Designing a minibinder against a DUF7344 domain-containing protein

The target is a DUF7344 domain-containing protein from an unclassified Haladaptatus: MSSDFTGVPGANSKNDDVHSDDLDAMMAVLADYRRRYVLYHLRNCETPVEREELADRIIDWDDRTTEHDKPDVLTELHHKHIPKLEEAGIIERDGERVLLDESDVPITSYLDLIRELEPSTSF

The starting binder is: HLSKKERKELRKEIKARIKQLKKNIRINKRKKKETKKKLAETEAEYAANPSPFLANLIFLLQDVIANIEEEIAANREKIAELKEMLKQ

Backbone model:
């Protein structure tokens, strides 16, 4: 049942459309595995973190990519993933570096739930 | 030019890696089955009570399944490469 995901604190907001919209935006952001990998790394290390380090973690964790793919991964991070995470209020930029932003949505609890579903050779 | 001893040790290492990759595939097939079950349940819940939250959860579960499938495919390709090395 999807009740595991609806039981997370903050997911129960019934009368607050602004909070519900923030939760919806967070779920949309989490629907991409490379964005999930970025967030797994950011919550487990000292931030702010360089974009190149994020690309290295994606390559390490994604069996589909190799060091040969790093320029493409960096391009995708810069033009797609970091902007989407920033727009959703989940991360903040510090020059070439990024850090988790403080947010009212329960991102860490959701990442814990999703991590259990991820491939066994990740993380 | 590898020595006889070095060729034997290399073959042993290749066989061990193949065994680990097969284990990873078995585990990931189980995770895929479990996640497909969660997806079907979420799709049923969405059909009964549509919402943006459930729609995005469906997209998330589909992406997790695709991620698992791609990792299995990558592991299978690596096994085929390693098996070819053993023929040489």
């Amino acid at each position: 049942m999807s009740s595991d995901f609806t039981g997370v604190p903050g997911a129960n907001s019934k009368n607050d459309d602004v909070h519900s919209d923030d939760l919806d935006a967070m779920m949309a952001v989490l629907a991409d595995y490379r964005r999930r990998y970025v967030l797994y790394h950011l919550r487990n290390c000292e931030t702010p973190v360089e974009r190149e380090e994020l690309a290295d973690r994606i390559i390490d964790w994604d069996d589909r990519t190799t060091e040969h793919d790093k320029p493409d991964v960096l391009t995708e991070l810069h033009h797609k993933h970091i902007p989407k995470l920033e727009e959703a209020g989940i991360i903040e930029r510090d020059g070439e570096r990024v850090l988790l932003d403080e947010s009212d949505v329960p991102i860490t609890s959701y990442l814990d739930l999703i991590r259990e579903l991820e491939p066994s050779t990740s993380f | 030019h590898l020595s006889k001893k070095e060729r034997k040790e290399l073959r042993k290492e290749i066989k061990a890696r193949i065994k680990q990759l097969k284990k990873n595939i078995r585990i990931n097939k189980r995770k895929k089955k479990e996640t497909k079950k969660k997806l079907a349940e979420t799709e049923a819940e969405y059909a009964a009570n549509p919402s943006p939250f459930l729609a995005n959860l469906i997209f998330l579960l589909q992406d997790v399944i695709a991620n698992i499938e791609e990792e299995i495919a990558a592991n299978r390709e690596k096994i085929a490469e390693l098996k070819e090395m053993l023929k040489q």

Every structure and binding change here comes from computer prediction, not from measurement.

Trial 1 makes three mutations to the starting binder, our first reference: N28→R, D63→N and N67→A. N28 touches the target's P119 and S120, binder D63 forms a salt bridge with target R36, and N67 hydrogen-bonds to target Y37, R64 and E118. The trio is predicted to make the binder far inferior to the reference. The variant finds no convincing way to dock. Losing so much polar pairing is a plausible cause, though no single mutation can be blamed.

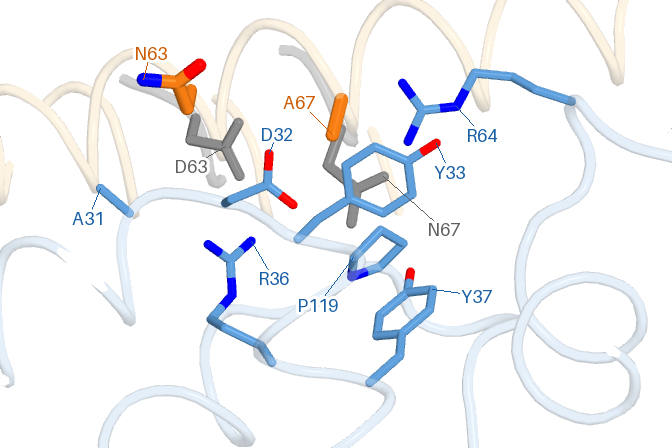
N67→A and D63→N on the earlier pose near target Y33, R36, Y37 and R64, with old side chains gray, new ones orange and the target blue. The close-ups each come from a single predicted structure, whose polar contacts are dashed; the description keeps to bonds found in a majority of the models.

Trial 2 combines E34→V, P52→Q and L60→I. E34 has no lasting contact, P52 rests on target D24, and L60 sits against target L30, A31 and I114. With these mutations, the predicted association seems to improve. V34 grazes target L117, Q52 has no consistent partner in this model, and I60 keeps L30 and I114 while trading A31 for Y110. Branched isoleucine may suit that hydrophobic patch, but the credit cannot be divided. This variant becomes the reference.

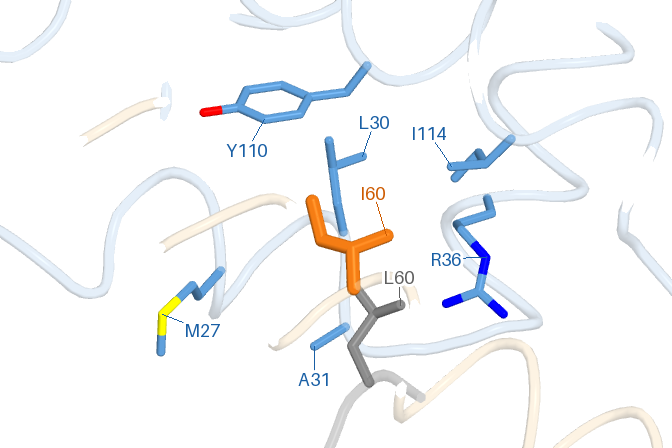
L60→I among target L30, A31, Y110 and I114.

Trial 3 tries Q52→H, L57→I and D63→H. Q52 is largely free, L57 leans on target Y110, and binder D63 pairs with target R36 and the Y33 backbone. Compared with the reference, the variant shows a large loss of predicted affinity. The binder shifts: H52 finds no partner, I57 touches Y110 and L113, and H63 only brushes target A28 and A31. The missing salt bridge is the natural suspect, though it is not tested alone.

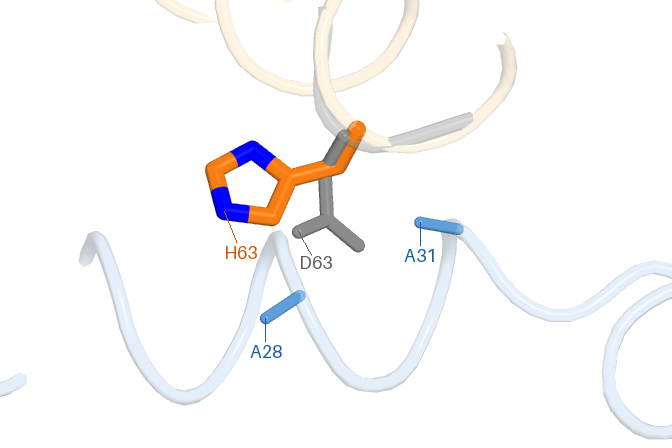
D63→H beside target A28 and A31, with the old binder overlaid on the new pose.

Trial 4 makes E71→M. The glutamate forms a salt bridge with target R64, but also lies close to the target's acidic D62 and D63. The variant is predicted to perform better than the reference. Methionine settles against target D62, D63 and P119, and binder R17 picks up the target's S122 and F123. Relief from charge repulsion probably outweighs the lost salt bridge. M71 joins the reference.

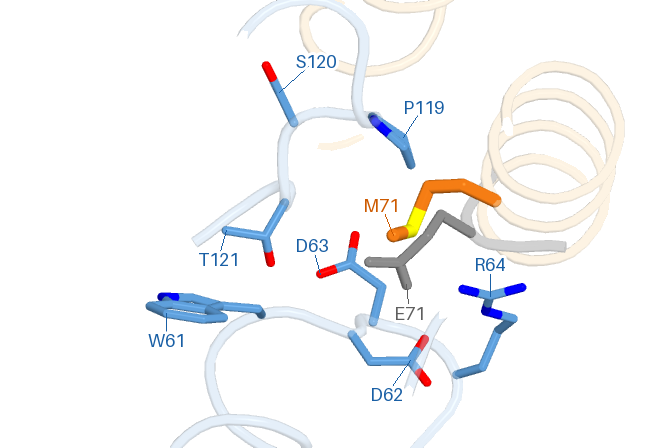
E71→M near target D62, D63, R64 and P119.

Trial 5 makes F59→A, removing a ring that lies on target M27. This is predicted to leave binding about unchanged. Alanine just reaches target A31, while binder F53 takes up contact with M27, which may compensate. The reference keeps F59.

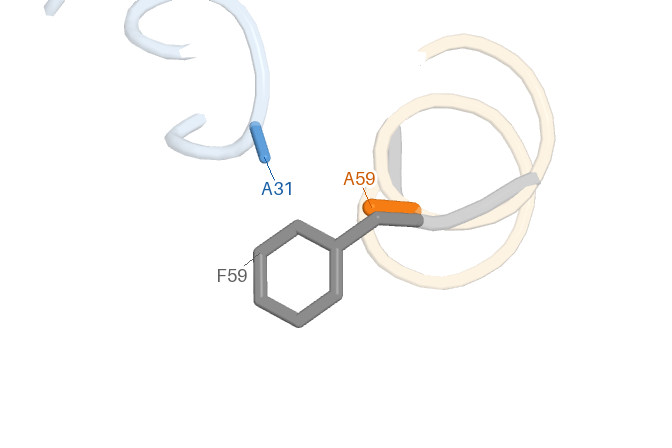
F59→A beside target A31, with the old binder overlaid on the new pose.

Trial 6 makes A66→K, at a spot on the second helix with no regular target contact. The prediction is a probable wash. Lysine finds no partner either, so its charge likely has little to act on. The reference stands.

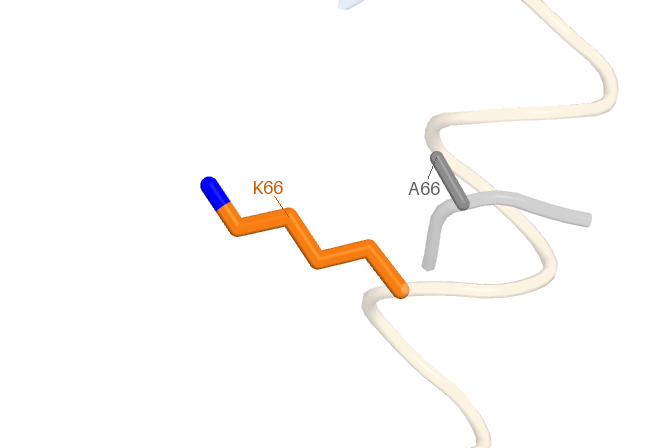
A66→K, with no target residue close enough to draw.

Trial 7 makes K4→P near the start of the first helix, away from the target. In predicted binding, the variant is on par with the reference, which stays. Proline makes no contact, and a helix usually tolerates it best near its beginning.

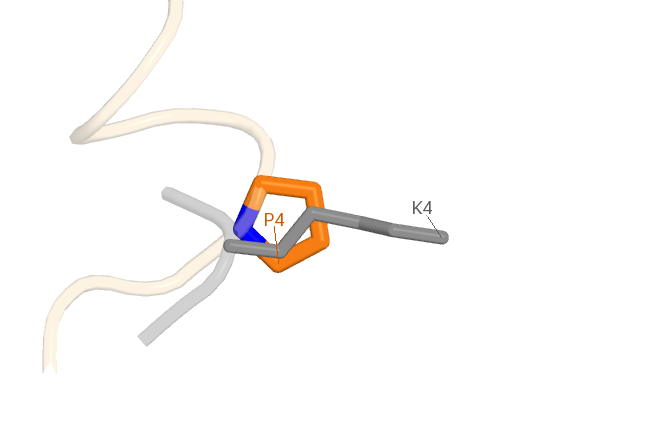
K4→P, with no target residue in drawing range.

Trial 8 makes K31→R. The lysine hydrogen-bonds to S120 and the E118 backbone in the target's tail. With arginine, the modelled association seems to deteriorate. R31 keeps the backbone bond and lies against L117 and S120, but no longer hydrogen-bonds to the serine. Lysine's compact tip may fit this loop better than a broad guanidinium group, and K31 is retained.

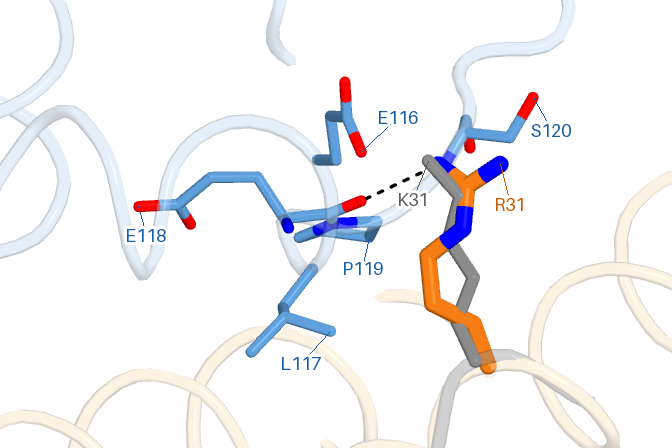
K31→R beside target L117, E118 and S120.

Trial 9 makes K37→A, shortening a first-helix side chain that has no persistent partner. Compared with the reference, the variant shows essentially no change in predicted affinity. Alanine also stays clear of the target, suggesting that the lysine contributes little. The mutation is not kept.

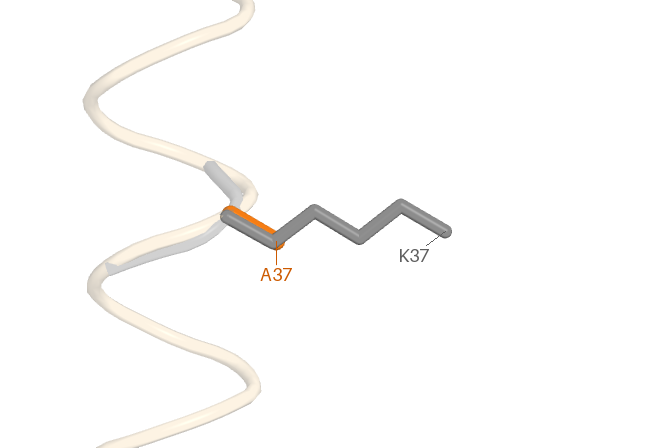
K37→A, with no target residue near enough to show.

Trial 10 makes F59→Y, adding a hydroxyl to the ring on target M27. The variant is predicted to perform on par with the reference. Tyrosine holds M27 and also reaches target A31, to no evident benefit. With alanine tolerated too, this position looks permissive, and F59 stays.

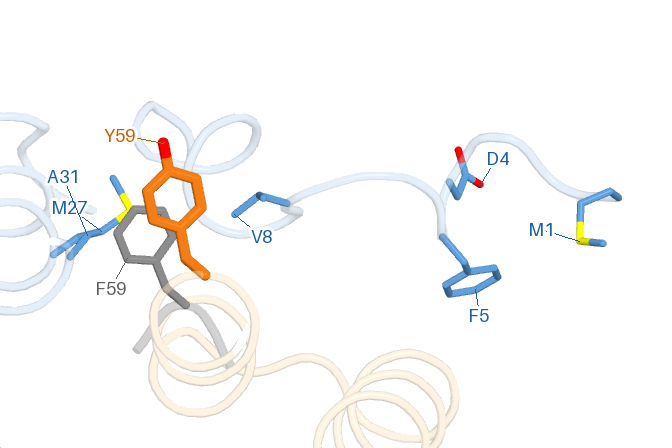
F59→Y near target F5, M27 and A31.

Trial 11 makes N67→Y. The asparagine nestles against target Y33 and P119 while hydrogen-bonding to Y37, R64 and E118. The mutation is predicted to weaken binding sharply. Tyrosine touches R64 and P119 and bonds to the backbone of target D63, but the original hydrogen bonds vanish and the binder moves. The site seems to need a small amide that can both donate and accept hydrogen bonds. N67 remains.

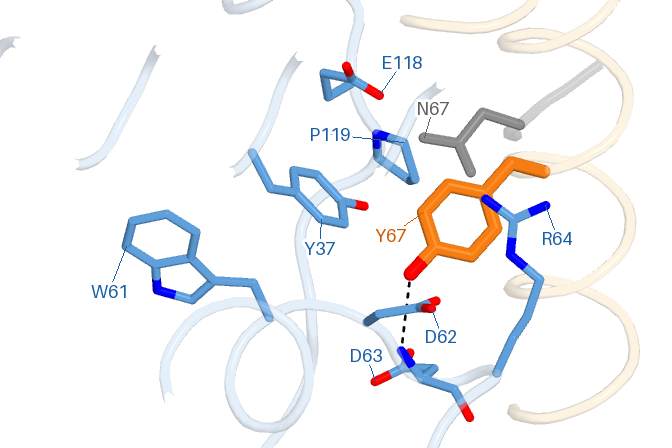
N67→Y among target Y37, D63, R64, E118 and P119.

Trial 12 combines N67→Y with N24→E and Y46→W. Besides the N67 network, this involves N24, which lies along target S120 to S122, and Y46, which rests on target P9. The prediction is a probable, and large, impairment. The pose changes, E24 and W46 hold no contacts, and Y67 again lacks the asparagine's hydrogen bonds. Y67 alone could account for this, so we learn little about the other two. None is kept.

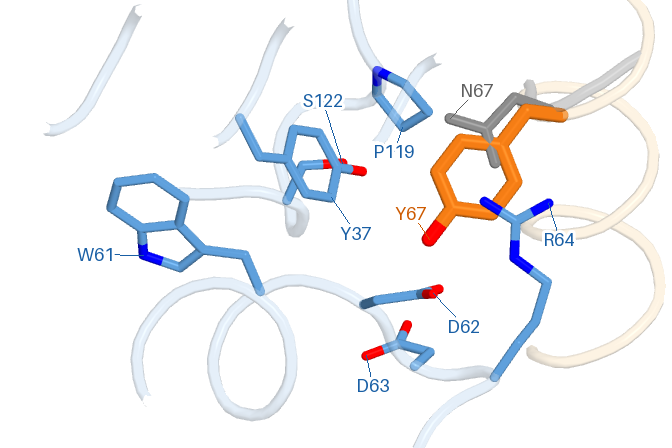
N67→Y near target Y37, R64 and P119, with the old binder overlaid on the new pose.

Trial 13 makes Y46→T, replacing the ring that meets target P9. Predicted binding comes out level with the reference. Threonine lets go of P9, so that contact appears dispensable. The reference is unchanged.

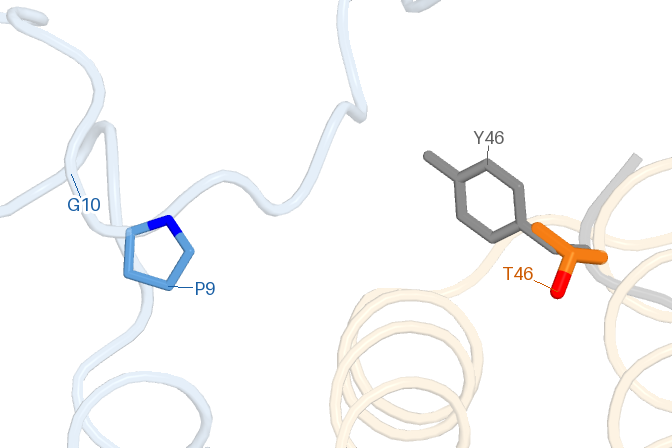
Y46→T near target P9 and G10.

Trial 14 makes V64→L, where the binder's valine tucks against target I114, L117 and E118. With leucine, the computed association seems to weaken. It touches the same residues, but N67 loses its bond to target Y37 and L57 leaves target Y110. The extra bulk may nudge the helix out of a snug fit. V64 stays.

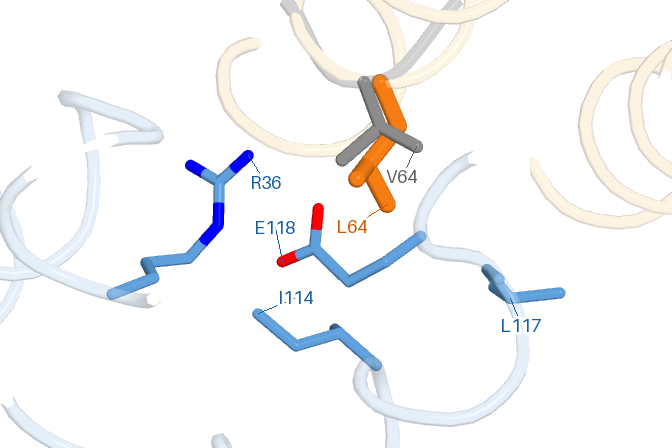
V64→L against target I114, L117 and E118, with the old binder overlaid on the new pose.

Trial 15 combines Y46→F, N56→Q and E70→R. Y46 touches target P9, N56 hydrogen-bonds to target D24 and Y110, and E70 forms a salt bridge with target R64. Compared with the reference, the variant shows a steep loss of predicted affinity and is set aside. F46 leaves P9, Q56 rests on target M27 and A28 without the hydrogen bonds, and R70 puts a positive charge beside R64. Since losing P9 was harmless before, positions 56 and 70 are the likelier causes, singly or together.

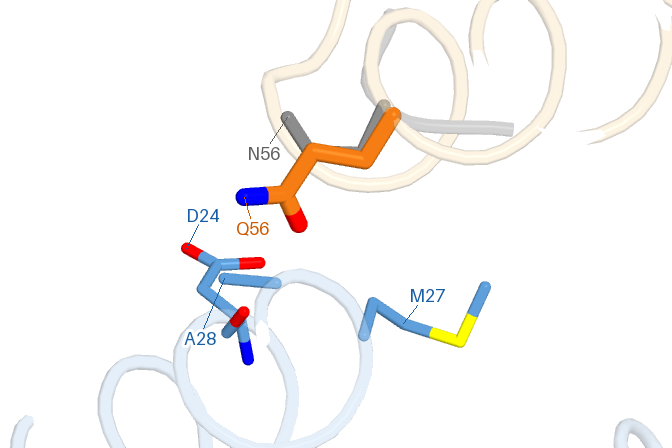
N56→Q near target D24, M27 and A28, with the old binder overlaid on the new pose.

Trial 16 makes T35→F, at a first-helix position that just skims target L117. The variant is predicted to perform far worse than the reference. No reliable pose emerges, so contacts cannot explain the result, though the ring may simply be too large for the gap. T35 is retained.

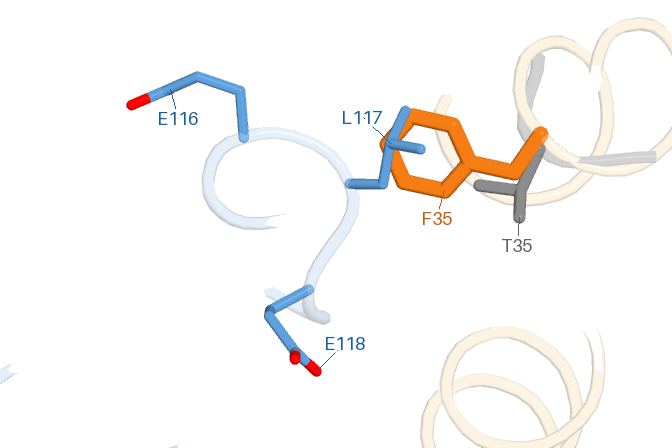
T35→F on the earlier pose, beside target E116, L117 and E118.

Trial 17 makes M71→N, replacing the methionine that lies on target D62, D63 and P119. Binding is predicted to stay about the same, so M71 remains. The pose shifts, and asparagine hydrogen-bonds to target D62 and the D63 backbone while still touching P119. Two quite different neutral residues do similarly well, suggesting that the earlier gain came from shedding glutamate's charge.

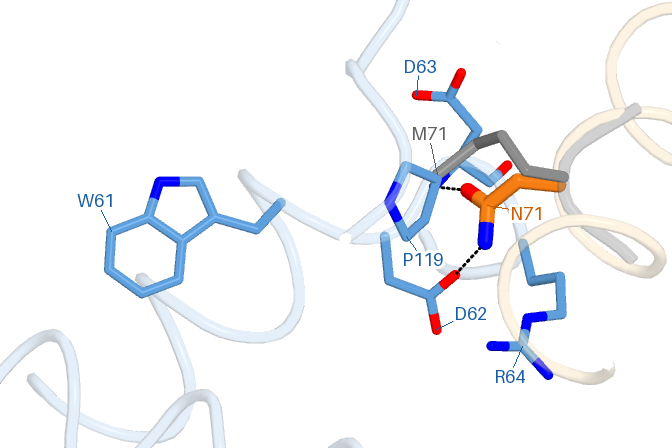
M71→N near target D62, D63 and P119, with the old binder overlaid on the new pose.

The best design is the one from trial 4, carrying E34→V, P52→Q, L60→I and E71→M. It is predicted to bind far better than the starting binder, with a confidently modelled interface.

Its sequence is: HLSKKERKELRKEIKARIKQLKKNIRINKRKKKVTKKKLAETEAEYAANPSQFLANLIFILQDVIANIEEMIAANREKIAELKEMLKQ

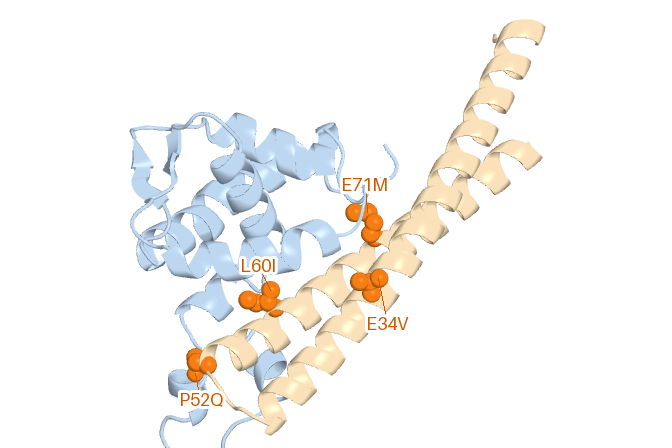
The final complex, with the target pale blue, the binder pale orange and the mutated side chains as orange spheres.

For this target, the predictions favor a second helix that pairs a close hydrophobic fit with well-placed polar groups. Binder F53, L57, I60 and V64 cover the target's L30, Y110, L113, I114 and L117, and valine does better than leucine at 64. Position 67 favors asparagine's small amide, while 71 favors a neutral side chain beside the target's acidic loop. Binder D63 and E70, opposite target R36 and R64, and the hydrogen-bonding N56 also look worth keeping, though they were changed only alongside other residues.

On the first helix, R17, N24, N28 and K31 hold the target's tail, with lysine preferred to arginine at 31. Positions 4, 37, 46, 59 and 66 tolerate the single substitutions tried. The predictions argue against aromatic bulk at 35 or 67, a negative charge at 71 and, more tentatively, giving up the acids that face the target's arginines.